Biochemist: The target is a Sel1 repeat family protein from Chryseobacterium.

Target sequence: MENTDTNNADSILPDKPDTAKIIIDTASVFKKDQLEDYKKNVINKGDQDSFIRLVVHYGNLSNYEGQYKYALIMANKYNNGDGCNIVFMSIIAMNNNNDFNINYLATLNKKEKTEALKYLEKGAKLNDIDCMSMLAEIYRNGIGVEKDVRKADKLKKKIEEM

Starting minibinder: MEKLIKIYNELGAIPQEVSDFFNDISNVIDKIREAIKGDEELNKELDEIEEKESEAFEDEKLVVVELMDFVHELMQEVAKKAQ

Backbone model:
Amino acid sequence: MENTDTNNADSILPDKPDTAKIIIDTASVFKKDQLEDYKKNVINKGDQDSFIRLVVHYGNLSNYEGQYKYALIMANKYNNGDGCNIVFMSIIAMNNNNDFNINYLATLNKKEKTEALKYLEKGAKLNDIDCMSMLAEIYRNGIGVEKDVRKADKLKKKIEEM
Amino acid sequence: MEKLIKIYNELGAIPQEVSDFFNDISNVIDKIREAIKGDEELNKELDEIEEKESEAFEDEKLVVVELMDFVHELMQEVAKKAQ
């Protein structure tokens, strides 16, 4: 039962769960040896297929912590748009008990919000369509930022010309 | 398993502490930037400091995140052995 003793709307801030969501994988899609190979390929080669397989693996576990390192490597070392996208999503999800919703960007403190947007903007400059689409949605609706329909339209036009 | 879950939750509190610490620094940086607004050279020097702050933030956070992933994998192994 929700406690209604408060006299105003100061309880509108999102409640964080007491514990993180933990999923136990009883039917693993990937073997441990395969996962180690994929990790090596991301670290040493920035291999796209290996990265996507790691994202699927960690995503099935809601383990944004596990994928975060490899997304950072892809984004920073290999200037990879999918890496930027996954860093953005992971920052948000890790700050919301491993649940991703683009609206949660608005709940981050300034430092986390700035870091998340830095990666999303990098991905958009790399012409990653998912990053451009999310950034456009953020500006169009003012999600955690000042609403800016002009920026959103500019991104939409860029996507359409690709 | 109960001990691992408790450890995971204790680790999960640390990224929030790191985030709050660096957010406090960023708020101070904002105050400094307002005080030197219009001094282009000082603002460029502050930009360099802020970049170092951001790198430190990511590095500190990643250490804890890697430990959380490590414990999460241990929970997977314990659960599989219990079957």
């Amino acid at each position: 039962m929700e406690n209604t003793d408060t006299n105003n709307a100061d309880s509108i801030l999102p409640d964080k769960p007491d514990t993180a969501k933990i999923i136990i994988d009883t039917a693993s899609v990937f073997k441990k040896d395969q996962l180690e190979d994929y990790k090596k390929n991301v670290i040493n080669k920035g291999d796209q297929d290996s990265f996507i397989r790691l994202v699927v693996h960690y995503g099935n576990l809601s383990n944004y912590e596990g994928q975060y390192k490899y997304a950072l490597i892809m984004a920073n070392k290999y200037n990879n748009g999918d890496g930027c996208n996954i860093v953005f999503m992971s920052i948000i999800a890790m700050n919301n008990n491993n649940d991703f919703n683009i609206n949660y960007l608005a709940t981050l403190n300034k430092k986390e919000k700035t870091e998340a947007l830095k990666y999303l903007e990098k991905g958009a400059k790399l012409n990653d369509i998912d990053c451009m689409s999310m950034l456009a949605e953020i500006y169009r609706n003012g999600i955690g930022v000042e609403k800016d329909v002009r920026k959103a339209d500019k991104l939409k036009k860029k996507i359409e010309e690709m | 398993m109960e001990k691992l879950i408790k450890i995971y939750n204790e680790l999960g509190a640390i990224p929030q502490e790191v985030s709050d610490f660096f957010n406090d620094i960023s708020n101070v940086i904002d105050k400094i930037r307002e005080a030197i607004k219009g001094d282009e050279e000082l603002n460029k020097e502050l930009d360099e400091i802020e970049e170092k702050e951001s790198e430190a933030f990511e590095d500190e956070k990643l250490v804890v995140v890697e430990l959380m992933d490590f414990v999460h994998e241990l929970m997977q192994e314990v659960a599989k052995k219990a079957q």

Structural biologist: All structures and binding effects here are computed, not measured.

Biochemist: The first step is E58W, in the binder's second helix. Glu58 forms a salt bridge with target Lys118 and hydrogen-bonds to Tyr119, but sits near the like-charged Glu115. Does tryptophan strengthen binding over the starting design, our baseline?

Structural biologist: No, predicted binding weakens. Tryptophan packs against target Tyr68, Leu72, Val87, Ile91 and Tyr119 and hydrogen-bonds to Glu115. However, the salt bridge and Tyr119 hydrogen bond go, as do hydrogen bonds from binder Ser19 and Ser54. The extra packing apparently cannot repay those losses.

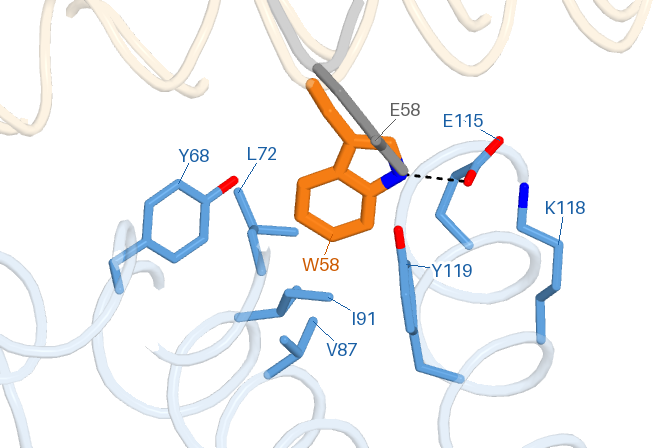
E58W, with the old side chain gray, the new one orange, and target residues including Tyr68, Glu115, Lys118 and Tyr119 blue. Throughout, dashed lines are the polar contacts of just the one model drawn; a bond that most other predictions lack is treated as absent in the text.

Biochemist: Next is I5Y/F22L, in the first helix. Ile5 has no steady target contact, while Phe22 rests against target Lys111. Does this give the target a stronger partner?

Structural biologist: No, a far weaker one is predicted, with no reliable bound arrangement. Leucine might support Lys111 less well, or tyrosine might crowd its surroundings, but the two effects cannot be separated.

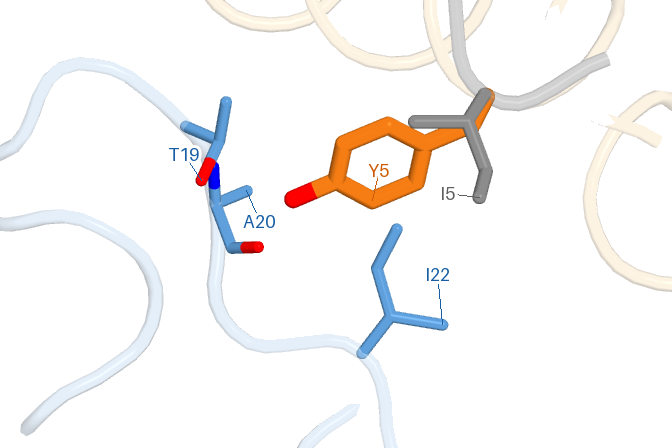
I5Y overlaid on the baseline pose, with target Thr19, Ala20 and Ile22.

Biochemist: Binder Glu66 pairs with target Lys69, and Gln76 touches target Ile24 and hydrogen-bonds to the backbone of Ile23 and Asp25. Would E66S/Q76K leave binding unaffected?

Structural biologist: No, predicted binding drops. Serine makes no lasting contact, and lysine only grazes the target around Ile24 and Leu61. Losing the salt bridge, the backbone hydrogen bonds or both could be responsible.

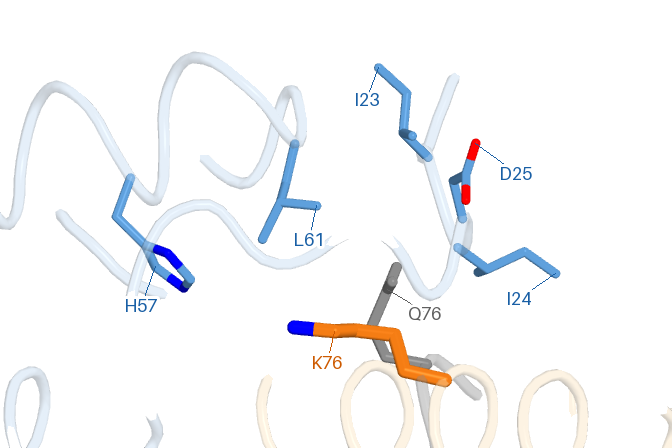
Q76K beside target Ile23, Ile24, Asp25, His57 and Leu61.

Biochemist: Binder Ser26 just brushes target Lys110 and Lys111, and binder Lys80 brushes Asp25 and Ser28. With S26A/K80L, would binding get stronger?

Structural biologist: No, it is expected to stay about the same, so the baseline stands. Alanine remains marginal, and leucine packs against target Thr26. Elsewhere, binder Glu77 pairs with Lys32 and binder His72 reaches Leu61, while binder Leu62 leaves Leu72. These changes may cancel or simply matter little.

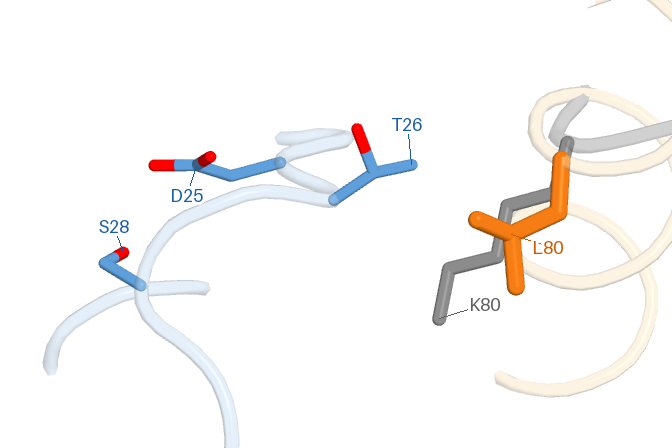
K80L beside target Asp25, Thr26 and Ser28.

Biochemist: Now V65T/Q76L. Binder Val65 sits against target Glu65, Tyr68 and Met94, and Gln76 holds the Ile23 to Asp25 loop. Would this variant outcompete the baseline?

Structural biologist: Yes, the predictions suggest it would, and it becomes the baseline. Threonine keeps valine's neighbors. Leucine gives up the backbone hydrogen bonds but packs against target Ile24 and Leu61, a greasy patch that plausibly suits it. Binder Met1 also reaches Ile24, and binder Lys61 meets Tyr68. Neither substitution can take sole credit.

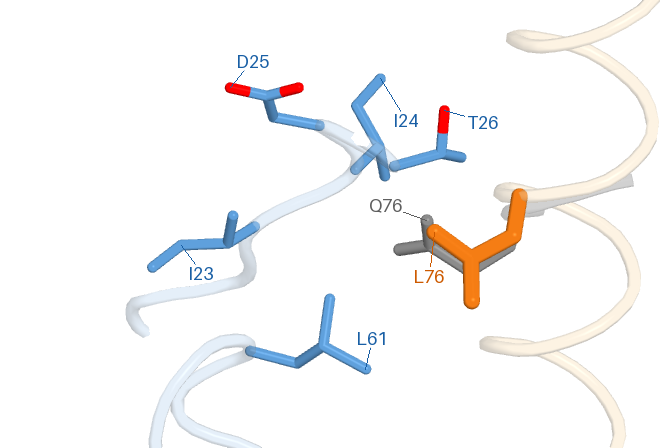
Q76L beside target Ile23, Ile24, Asp25, Thr26 and Leu61.

Biochemist: Binder Leu62 contacts target Tyr68, Lys69 and Leu72. Binder His72 lies against Asn63 and hydrogen-bonds to it and to the Ile23 backbone. Does L62I/H72F bring stronger binding?

Structural biologist: No, computed binding weakens. Isoleucine keeps the same partners, while phenylalanine packs against target Leu61 and cannot form histidine's hydrogen bonds. Binder Met1 and Tyr8 also lose contacts. I suspect the missing hydrogen bonds, though isoleucine could contribute.

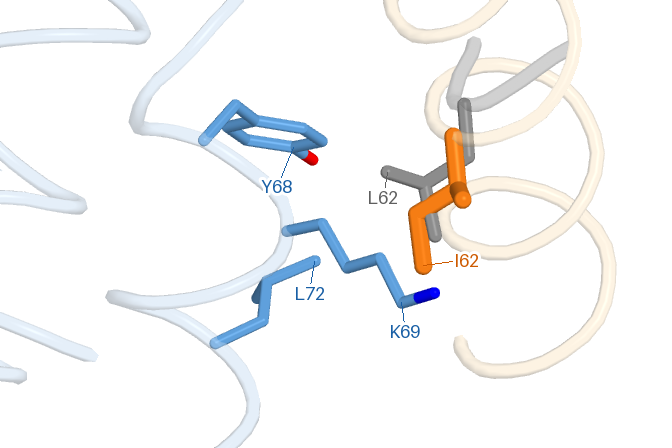
L62I beside target Tyr68, Lys69 and Leu72.

Biochemist: H72R alone replaces that same link to target Ile23 and Asn63. Does it make a stronger partner?

Structural biologist: No, the predicted partner is much weaker and has no dependable pose. Arginine can donate hydrogen bonds, but it may be too long or too strongly charged for this spot.

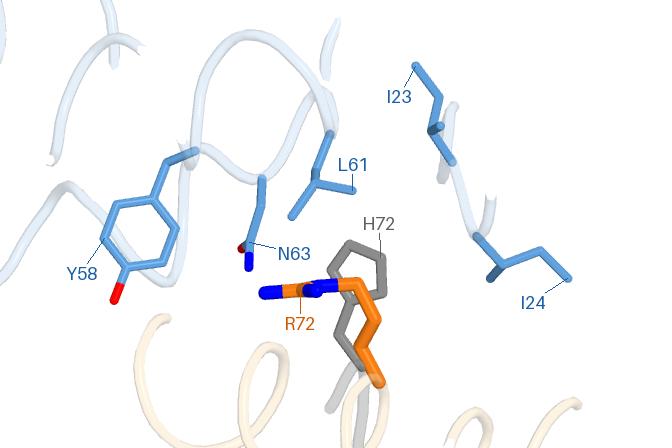
H72R overlaid on the baseline pose, with target Ile23, Ile24, Tyr58, Leu61 and Asn63.

Biochemist: Binder Glu53 forms a salt bridge with target Lys111, and Leu76 lies against Ile24 and Leu61. Is binding unaffected by E53L/L76F?

Structural biologist: No, predicted binding drops sharply, and the binder cannot be placed with confidence. Leucine cannot supply the negative charge, and phenylalanine may overfill the greasy patch. Either could suffice.

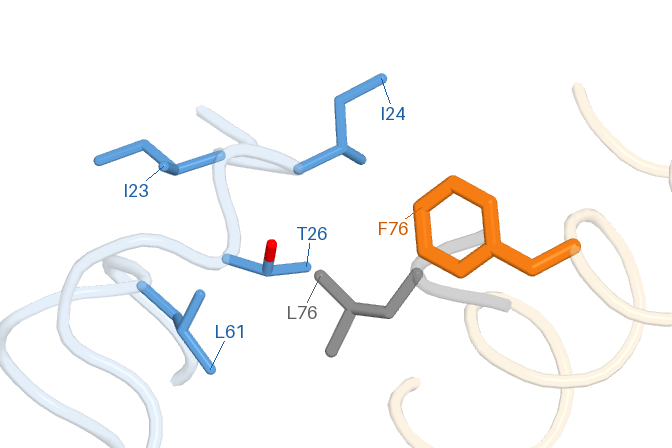
L76F overlaid on the baseline pose, with target Ile23, Ile24, Thr26 and Leu61.

Biochemist: In the first helix, Asn23 packs against target Asn109 and Lys111 and hydrogen-bonds to the backbone of Lys110 and Lys111. If the binder carried N23H, would binding strengthen?

Structural biologist: No, it is expected to weaken greatly, leaving no trustworthy pose. A compact amide suits the exposed backbone at the start of a target helix, and a bulkier ring probably cannot match its geometry.

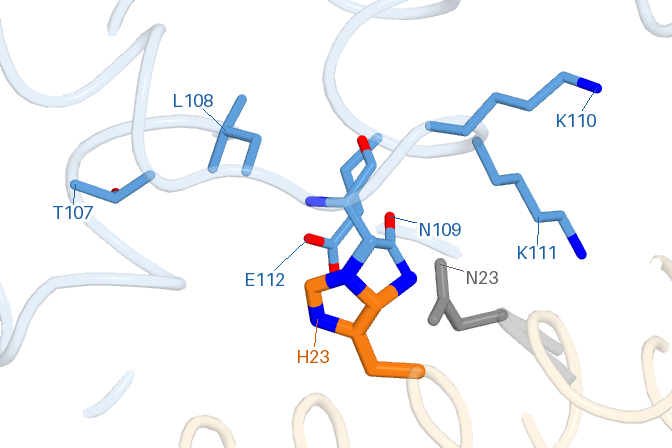
N23H beside target Asn109, Lys110, Lys111 and Glu112.

Biochemist: Back to binder His72, between target Ile23 and Asn63. Would H72Q outcompete the baseline?

Structural biologist: No, it would likely lose, by the predictions. Glutamine keeps the packing and hydrogen bond with Asn63 but misses the Ile23 backbone, and binder Ala79 slips off Ile24. With phenylalanine and arginine also faring worse, histidine's shape seems especially suited to bridging both partners.

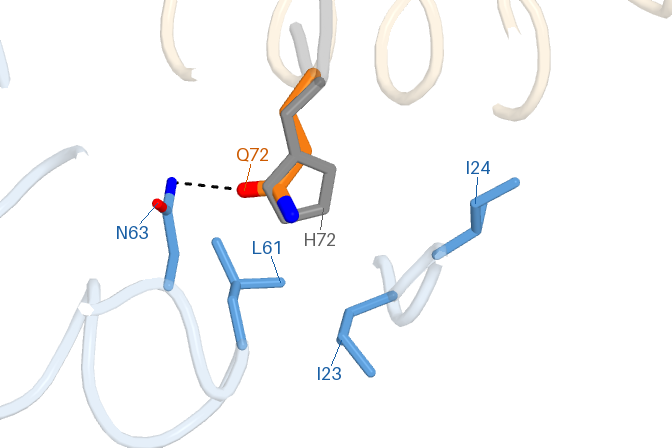
H72Q beside target Ile23, Ile24, Leu61 and Asn63.

Biochemist: Binder Ser54 hydrogen-bonds to target Lys111 and Glu115. Does S54R bring stronger binding?

Structural biologist: No, predicted binding is far weaker, with no convincing bound structure. Although arginine could in principle pair with Glu115, it probably crowds the site and puts positive charge near target Lys111 and Lys118.

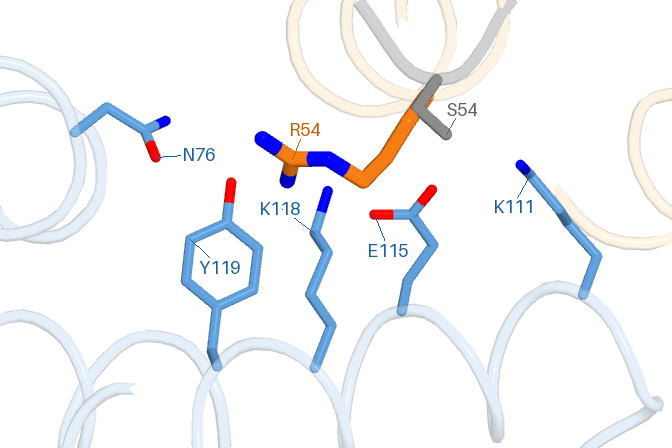
S54R overlaid on the baseline pose, with target Asn76, Lys111, Glu115, Lys118 and Tyr119.

Biochemist: At the binder's tip, Met1 leans on target Ile24. Does M1H give the target a stronger partner?

Structural biologist: No, a weaker one is predicted. Histidine finds no steady contact, and binder Ala79 also leaves Ile24, although binder His72 gains contact with Leu61. Flexible, nonpolar methionine probably covers an isoleucine better than a polar ring does.

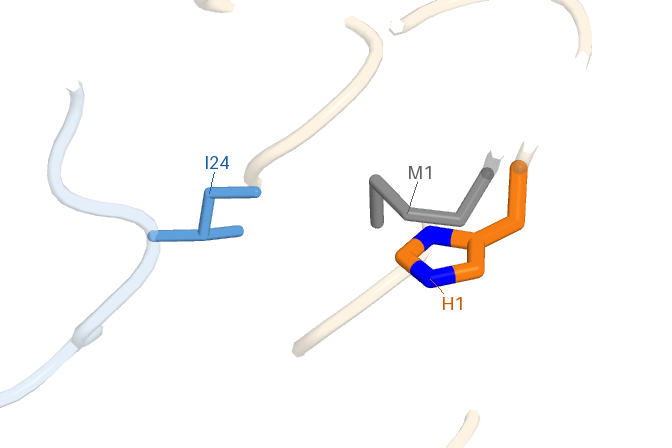
M1H beside target Ile24.

Biochemist: E53V changes only the binder glutamate that pairs with target Lys111. Would binding be unaffected?

Structural biologist: No, computed binding falls steeply, and no pose is credible. Both nonpolar replacements here accompany large losses, suggesting that the salt bridge matters, though valine is also a poor helix former. The earlier E53L/L76F result therefore says little about phenylalanine.

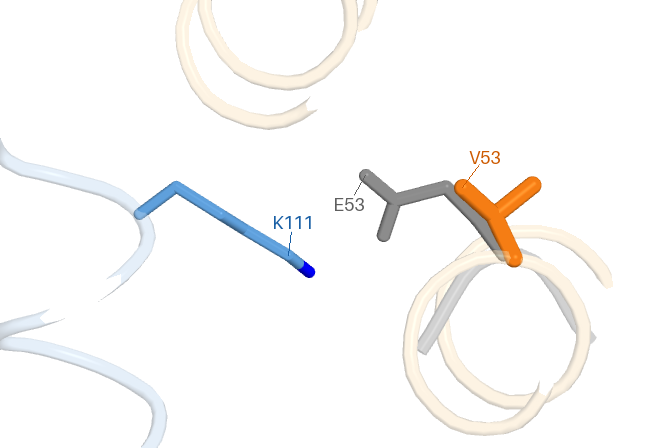
E53V overlaid on the baseline pose, with target Lys111.

Biochemist: Pro15, in the binder's first helix, has no steady target contact. With P15F, would binding get stronger?

Structural biologist: Yes, it is predicted to strengthen, and this becomes the baseline. Phenylalanine reaches target Met94, whose sulfur-bearing side chain is a good partner for an aromatic ring. Elsewhere, binder Lys61 gains a hydrogen bond to Tyr68 and Ser26 settles against Lys111, while binder Phe22 leaves Lys111 and Ser54 releases Glu115. The new packing is the likeliest cause, though removing proline may also help the helix.

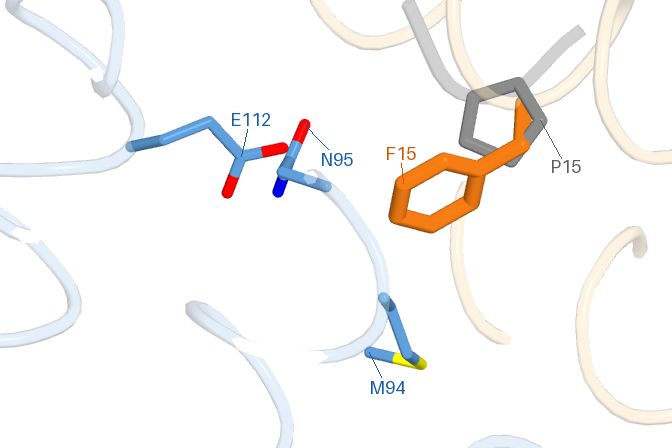
P15F beside target Met94, Asn95 and Glu112.

Biochemist: Binder Tyr8 packs against target Ile22 and hydrogen-bonds to Glu65 and Asn98. Would Y8G outcompete the baseline?

Structural biologist: No, it is expected to lose. Glycine holds no steady contact, giving up both the ring's packing and the hydroxyl's hydrogen bonds, and it may loosen the helix too.

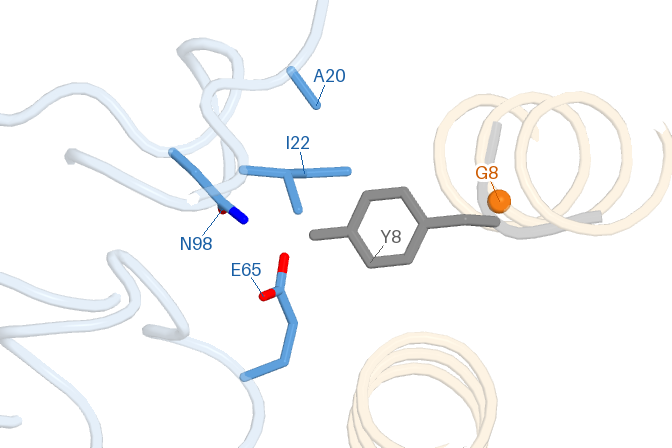
Y8G beside target Ala20, Ile22, Glu65 and Asn98.

Biochemist: Which design comes out best overall?

Structural biologist: The one carrying P15F/V65T/Q76L, which has a confidently modelled interface and is predicted to bind far better than the start.

Final sequence: MEKLIKIYNELGAIFQEVSDFFNDISNVIDKIREAIKGDEELNKELDEIEEKESEAFEDEKLVVTELMDFVHELMLEVAKKAQ

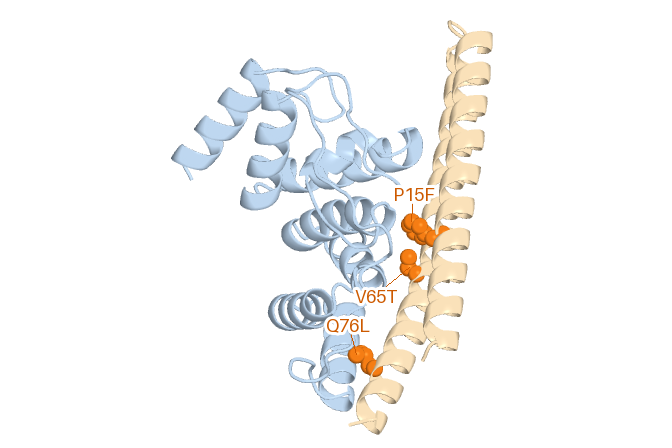
The final complex, with the target pale blue, the binder pale orange, and side chains that differ from the start as orange spheres.

Biochemist: So what does this target want from a binder?

Structural biologist: Around target Lys111, the predictions favor precise polar contacts: a compact amide at binder position 23, an acid at 53 and a small hydroxyl at 54. Nearby, they prefer glutamate to tryptophan at 58.

Around target Ile22, Ile24 and Leu61, they favor nonpolar cover from binder Met1 and Leu76, alongside Tyr8 and His72, which combine packing with hydrogen bonds. Between these regions, target Met94 suits an aromatic ring at binder position 15, while binder Leu62 and Thr65 pack against Tyr68. The support for Thr65 and Leu76 is only as a pair.

The predictions argue against enlarging binder Asn23 or Ser54, making Glu53 nonpolar, replacing His72 or stripping away the Tyr8 side chain. They favor adding nonpolar contact where a greasy target surface is within reach, while preserving the polar anchors around Lys111 and Asn63.